# Editing a nanobody against bacterial arsenate reductase

Target, bacterial arsenate reductase: MYTLYGIKNCDTCRKARKALDSKDVPYRFHDLREDGLSADLIEHLLERIPLMTLLNKRSTTWRNLDALNKDDIDANSARSLMLEHPTLIKRPLLDTGNGFLVGYRDSDYDKLTG

Starting nanobody, numbered sequentially along the chain: EVQLVESGGGLVQPGGSLRLSCAASGFKFSIYFMSWVRQAPGKGLEWIGRISHFGAAKYNPSLKSLVTISRDNSKNTLYLQMNSLRAEDTATYYCARERQTSSRVTNYLELLEYWGQGTTVTVSS

Here is the predicted structure of the unmutated complex.
Amino acid sequence: MYTLYGIKNCDTCRKARKALDSKDVPYRFHDLREDGLSADLIEHLLERIPLMTLLNKRSTTWRNLDALNKDDIDANSARSLMLEHPTLIKRPLLDTGNGFLVGYRDSDYDKLTG
Amino acid sequence: EVQLVESGGGLVQPGGSLRLSCAASGFKFSIYFMSWVRQAPGKGLEWIGRISHFGAAKYNPSLKSLVTISRDNSKNTLYLQMNSLRAEDTATYYCARERQTSSRVTNYLELLEYWGQGTTVTVSS
């Protein structure tokens, strides 16, 4: 049973759901806005995904952070920042039980089997 | 420059315990996952395990009962505790830094981009 984390109205999240549905891959969708985001969930992600891989550097929030916060970022400060600013978390995230797919790429999802 | 220096190796009797250390410098240790790897004489590389930023470890199933990986980010140090050592645990032990990737990985050795010089553990009566 896979878990797909994302936001309903996100284009890459919709692509991920379509890809999983078309392959009859069983999954649960967790909407980070509607189903919740906690410090415990962010810690779960950071225990399994390297910080610089998880961090959404394309977000406006990241671009607006001062250089000190960016230079001093670590797993603890990232957890706090991501809790305060969920847009700092890359979307979608697919938990396969044996690792995460971070972001959406056709090549990653094409390899999944139902 | 990135440096990883292992220490704590030596001669130990079967059934004994040993703790290895890996001192890290030249990079921000706290934001990298780290691994331990070993190589027995005349054998290939064997991945021992990895540890996340917060200390969550994942182990090679065949070694899980024998080893514990920990880290102290305030000291830039990675540790490998080994218990109930056997002759087949004789090897050179390496710490290594994992590159960060968004792709799912089936072979953890392929993630390892910087390696220490190794420390030798000999288990002999």

All structures and binding effects described here were computed, and none was measured.

## F54Y

Replacing the binder's F54, in CDR2, with tyrosine caused a large decrease in predicted affinity relative to the starting design. The phenylalanine had packed against target residues E43, L46, E47, A75, N76 and R79. Tyrosine adds only a hydroxyl, which may have lacked room or a hydrogen-bond partner, but the mutant could not be placed reliably enough to tell. The starting sequence remained the working design.

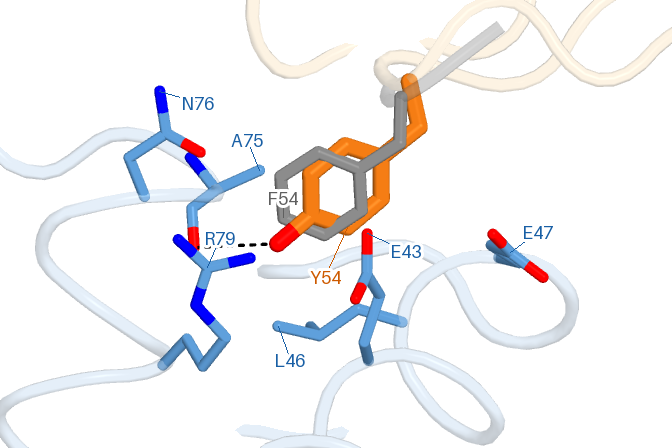
F54Y among target residues E43, L46, E47, A75, N76 and R79, with the old side chain in gray, the new one in orange and the target's residues in blue. In every panel, a dashed line is a polar contact in that particular model; the description keeps to bonds found in a majority of the models.

## S102R

Arginine at binder position 102, in CDR3, had a negative predicted effect. The serine had only grazed the target's T53, F100, L101 and V102. The mutant's binding geometry was uncertain, so it is only an inference that a long side chain was hard to accommodate here.

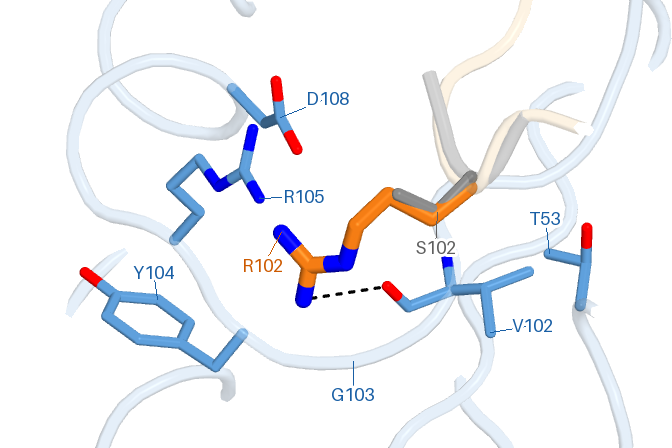
S102R with target residues including T53, V102, R105 and D108.

## F33H

Predicted affinity decreased sharply when F33 in the binder's CDR1 became histidine. The phenyl ring had rested on the target's R48, I49 and P50. No dependable model of the new contacts emerged, though a more polar ring would plausibly be a poorer match for the hydrocarbon of isoleucine and proline.

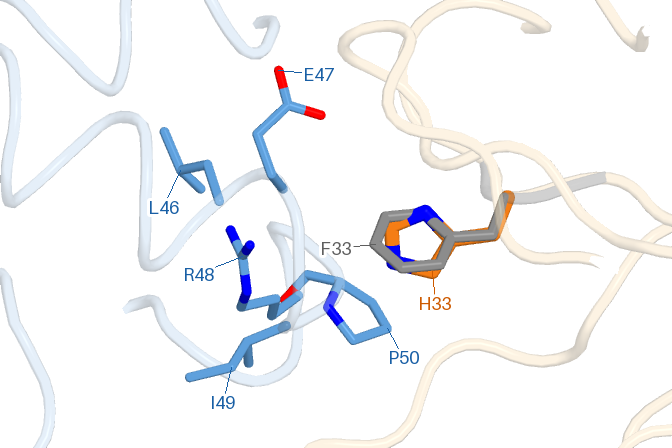
F33H, laid onto the earlier design's pose, beside target residues L46 to P50.

## S52A

The CDR2 edit S52A increased predicted affinity. Serine had both packed against the target's E47 and hydrogen-bonded to it, whereas alanine kept only the packing. The binder's Q100 also lost contact with target P50. These losses do not explain the gain, although a hydrogen bond can be worth little once both partners have paid to shed their water. S52A entered the working design.

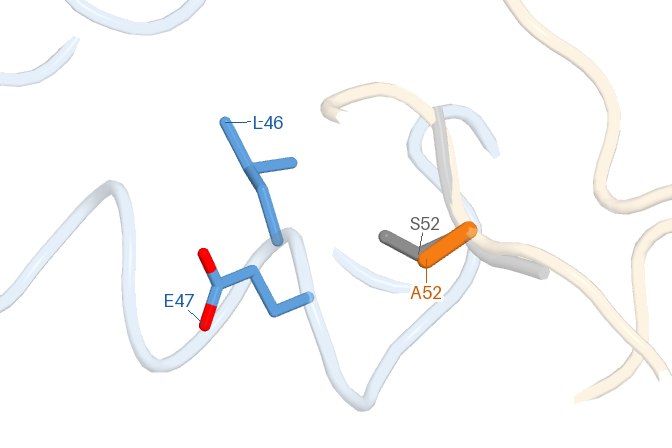
S52A next to target residues L46 and E47.

## F33M

Methionine at binder position 33 left predicted affinity about level with that of the working design. It covered the same target residues as phenylalanine: R48, I49 and P50. Elsewhere, the binder's S30 and Q100 gained hydrogen bonds to the target backbone at A75 and L51, respectively, while K28 lost its bond to target I73 and H53 came away from target A75. Nonpolar packing therefore seemed to matter more than aromaticity at this position. F33 was retained.

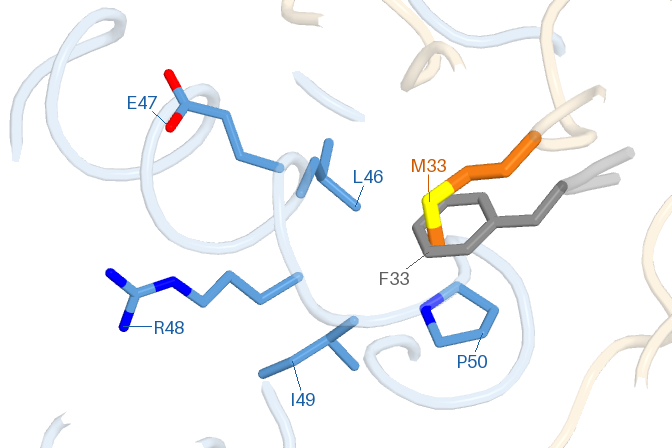
F33M alongside target residues L46 to P50.

## H53T

Exchanging H53 in CDR2 for threonine had an essentially neutral predicted effect. Histidine had hydrogen-bonded to the backbone of target L46 and L51 and packed against those residues, P50 and A75. Threonine only brushed L46 and A75, while the binder's Q100 regained contact with target P50. The contacts do not readily explain why so much could be given up at so little cost. The working design kept H53.

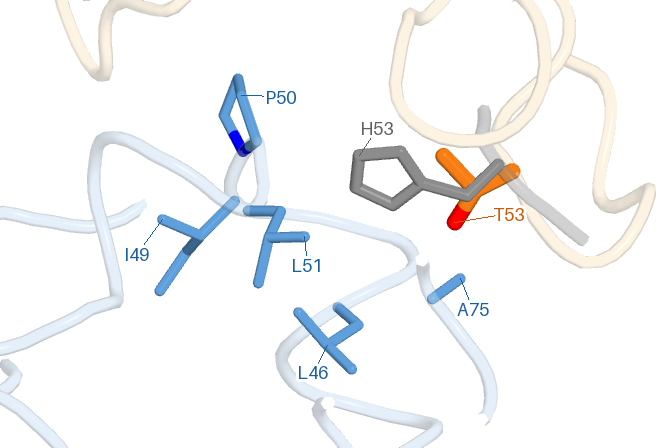
H53T with target residues L46, I49, P50, L51 and A75.

## R104I

In CDR3, R104I had a positive predicted effect. The working design's arginine had packed against target L101 alone, whereas isoleucine reached T96, G99, F100 and L101. A compact, branched hydrocarbon probably suited this largely nonpolar stretch of loop and strand better than a flexible, charged side chain. The edit was carried forward with S52A.

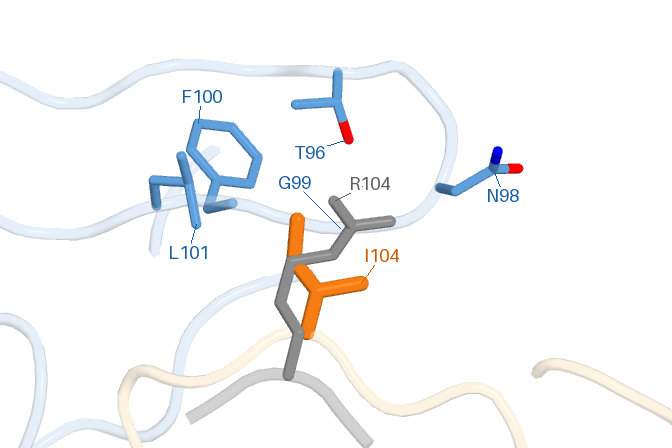
R104I beside target residues T96, N98, G99, F100 and L101.

## K28V

Predicted affinity hardly moved when K28 in CDR1 became valine. Lysine's hydrogen bonds to the target backbone at D71 and I73 gave way to packing against target D74. The binder's S30 gained a hydrogen bond to the backbone of target A75, while its H53 and S102 lost contact with target A75 and V102, respectively. The gains may have offset the losses, and the edit was not adopted.

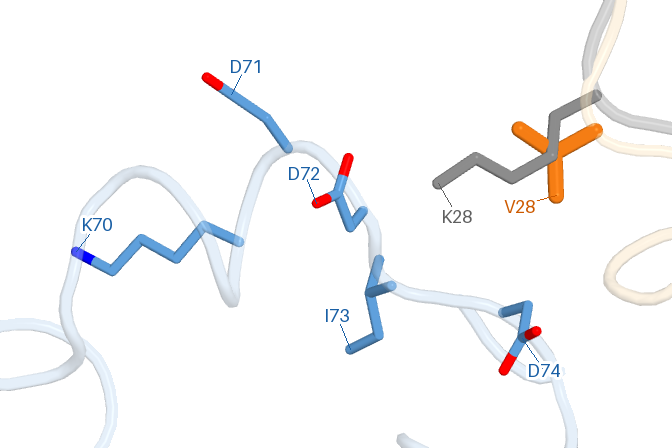
K28V near target residues K70 to D74.

## A52N

Asparagine in place of the binder's A52 made little difference to predicted affinity. It still packed against target E47 and added a hydrogen bond to that residue's backbone. Around it, binder F54 traded target N76 for E47, and binder H53 lost its packing against target P50 and L51. In CDR3, Q100 and S102 gained hydrogen bonds to target T53 and F100, respectively. The extra polar contacts brought no evident net benefit, and alanine stayed.

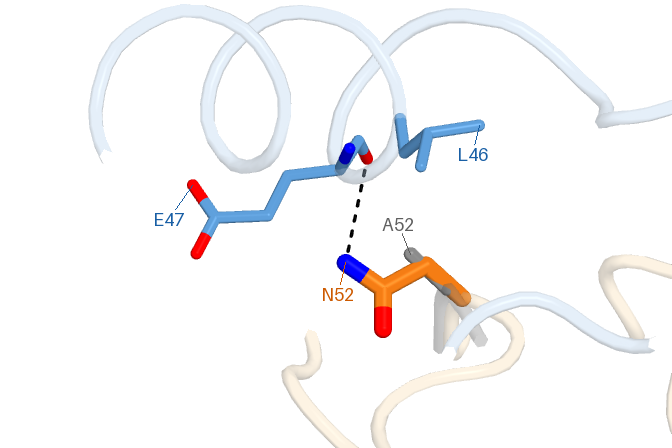
A52N next to target residues L46 and E47.

## K28F

The predicted effect of phenylalanine at binder position 28 was strongly negative. The ring could not reproduce lysine's hydrogen bonds to the backbone of target D71 and I73, and it made only marginal contact with D71. Binder S102 also lost its packing against target V102. Because valine had been tolerated without those interactions, their loss alone was an unlikely cause. The bulky ring may have fitted this loop poorly while offering nothing in exchange.

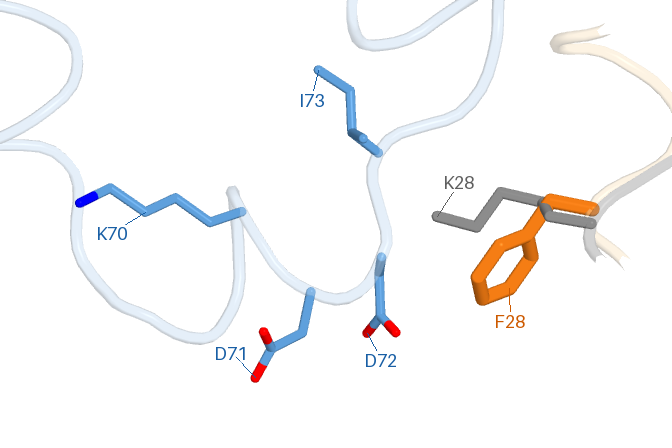
K28F near target residues K70 to I73.

## S102F

Changing the binder's S102 to phenylalanine decreased predicted affinity. Serine had packed against target V102, and the ring extended that contact to target T53 and R105, while binder I104 lost contact with target G99. As with arginine, extra bulk may have hindered the way CDR3 settled against the target, even though the side chain itself touched more of it.

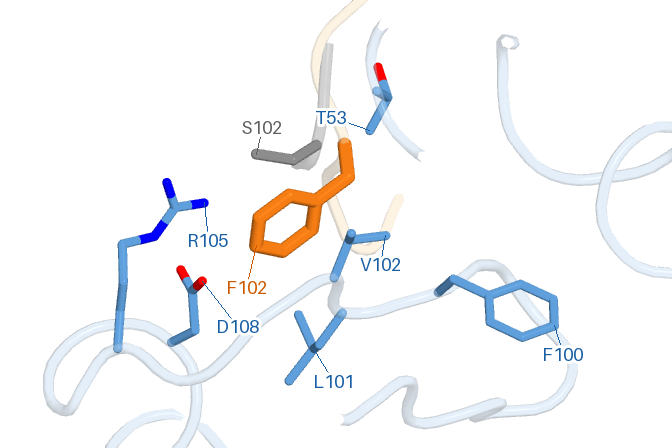
S102F with target residues including T53, F100, V102 and R105.

## I104S

Predicted affinity decreased with serine at binder position 104. Where isoleucine had lain against the target's T96, G99, F100 and L101, serine scarcely reached F100. Isoleucine had now outperformed both a long, charged residue and a small, polar one, which suggested that this patch rewarded nonpolar surface. I104 was kept.

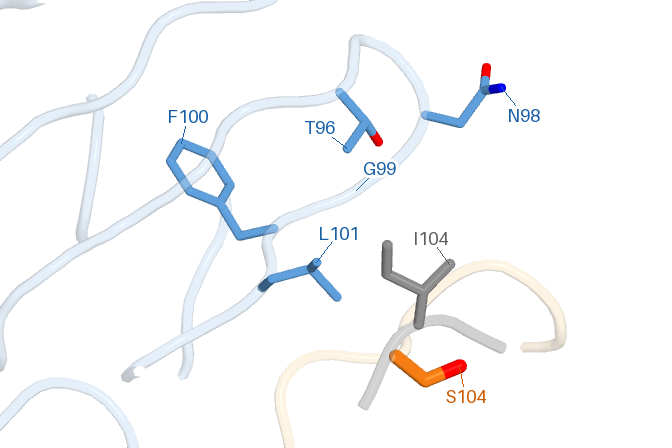
I104S beside target residues T96, N98, G99, F100 and L101.

## A56S

The CDR2 mutant A56S showed no appreciable change in predicted affinity. Both alanine and serine packed against target E47, and the added hydroxyl formed no new hydrogen bond with the target. Either small residue appeared adequate, and the working design retained alanine.

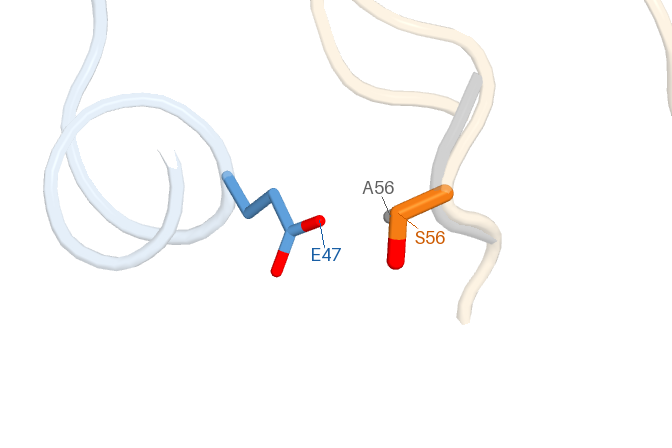
A56S next to target residue E47.

## S103G

Removing the side chain of S103 in CDR3 increased predicted affinity. Serine had made only a glancing contact with target R105. With glycine, the two backbones hydrogen-bonded directly, binder G103 to target F100 and binder V105 to target N98, although binder I104 gave up its packing against target G99 and L101. Glycine's small size and conformational freedom probably let the loop lie along the target's strand. S103G joined S52A and R104I in the working design.

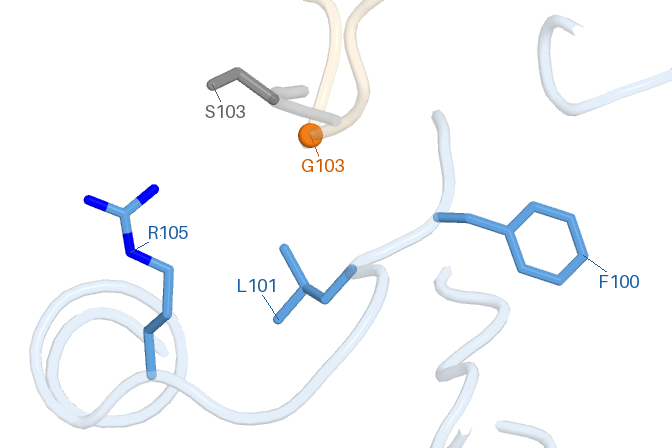
S103G with target residues F100, L101 and R105.

## F33W

Tryptophan at binder position 33 brought a large decrease in predicted affinity. It kept phenylalanine's contacts with target R48, I49 and P50 and added E47, and the binder's K28, S30 and Q100 picked up contacts too. However, K28 and H53 lost their hydrogen bonds to the target backbone at I73 and L46, respectively, and F54 came away from target E43. Taken with the histidine and methionine mutants, this suggested a site suited to a nonpolar residue of limited size, where a larger ring disturbed its neighbors.

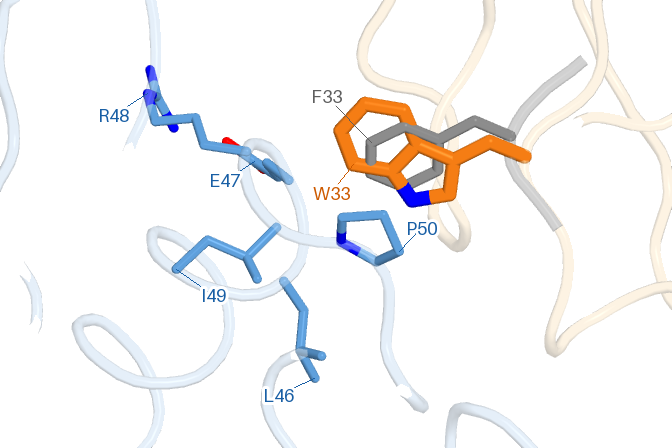
F33W alongside target residues L46 to P50.

## Q100P

Proline in place of Q100 in CDR3 had a negative predicted effect. Glutamine had packed against target M52 and hydrogen-bonded to its backbone, whereas proline only skimmed target P50 and T53. Proline has neither glutamine's reach nor its side-chain amide, which probably accounted for the decrease, and it may also have constrained the loop.

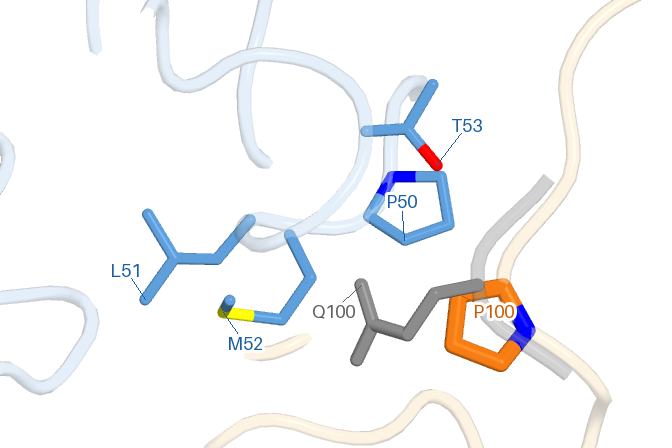
Q100P beside target residues P50 to T53.

## S102L

Predicted affinity decreased steeply when the binder's S102 became leucine. The new side chain kept the contact with target V102 and added T53, and binder I104 regained target L101. Yet the backbone hydrogen bonds from binder G103 and V105 to target F100 and N98 disappeared. Leucine may have propped the loop away from the strand, consistent with the negative predicted effects of arginine and phenylalanine here.

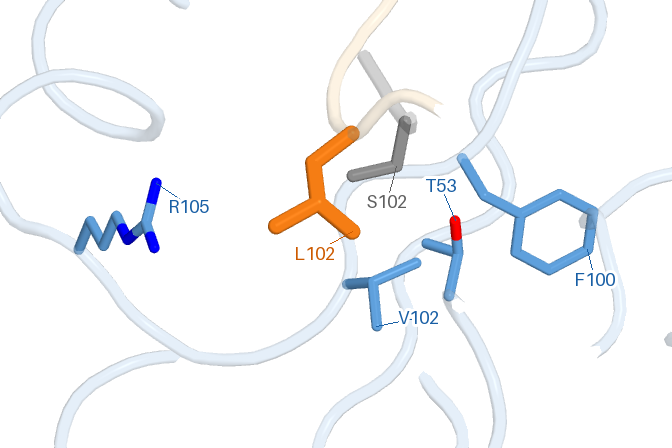
S102L with target residues T53, F100, V102 and R105.

## R99K

The CDR3 edit R99K left predicted affinity much as it was. Arginine and lysine each made only faint contact with target P50, and the binder's F33 gained packing against target E47. Swapping one positive side chain for another at the margin of the interface apparently mattered little, and R99 stayed.

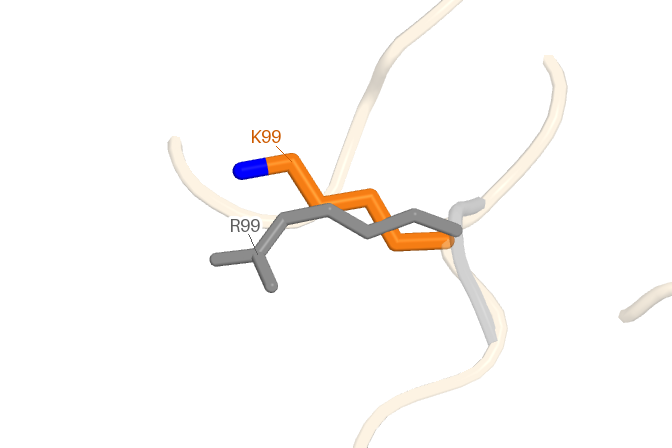
R99K, with no target residue close enough to be drawn.

## The design with S52A, S103G and R104I

The best design overall combined S52A, S103G and R104I. Its predicted affinity was far higher than that of the starting nanobody, and its interface was modeled with confidence.

Final nanobody: EVQLVESGGGLVQPGGSLRLSCAASGFKFSIYFMSWVRQAPGKGLEWIGRIAHFGAAKYNPSLKSLVTISRDNSKNTLYLQMNSLRAEDTATYYCARERQTSGIVTNYLELLEYWGQGTTVTVSS

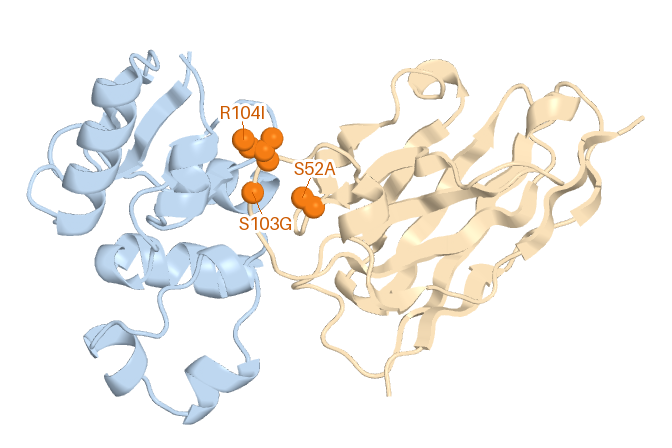
The whole final complex, with the target in pale blue, the binder in pale orange and the side chains that differ from the start as orange spheres.

## What this target wants from a binder

Around the target's E43 to T53 and D71 to R79, the predictions favored closely fitted nonpolar residues in CDR1 and CDR2. Binder position 54 did much better with phenylalanine than with tyrosine. Position 33, over target R48 to P50, accepted phenylalanine or methionine, while histidine and tryptophan were costly. Beside target E47, alanine served well at binder positions 52 and 56, and polar alternatives offered no advantage. The binder's I31 and T101 also contacted this region but were not varied.

Among polar side chains, the predictions favored glutamine over proline at binder position 100, where it reached the backbone of target M52. The binder's K28 and H53 also bonded to the target backbone, yet tolerated valine and threonine, respectively. Phenylalanine at position 28 was strongly disfavored.

Along the target's T96 to V102, the predictions favored a close-lying CDR3, with a small serine at binder position 102, glycine at 103 for backbone pairing and a nonpolar isoleucine at 104. They argued against charged or small polar residues at 104, and against bulk at 102 even when it added contacts.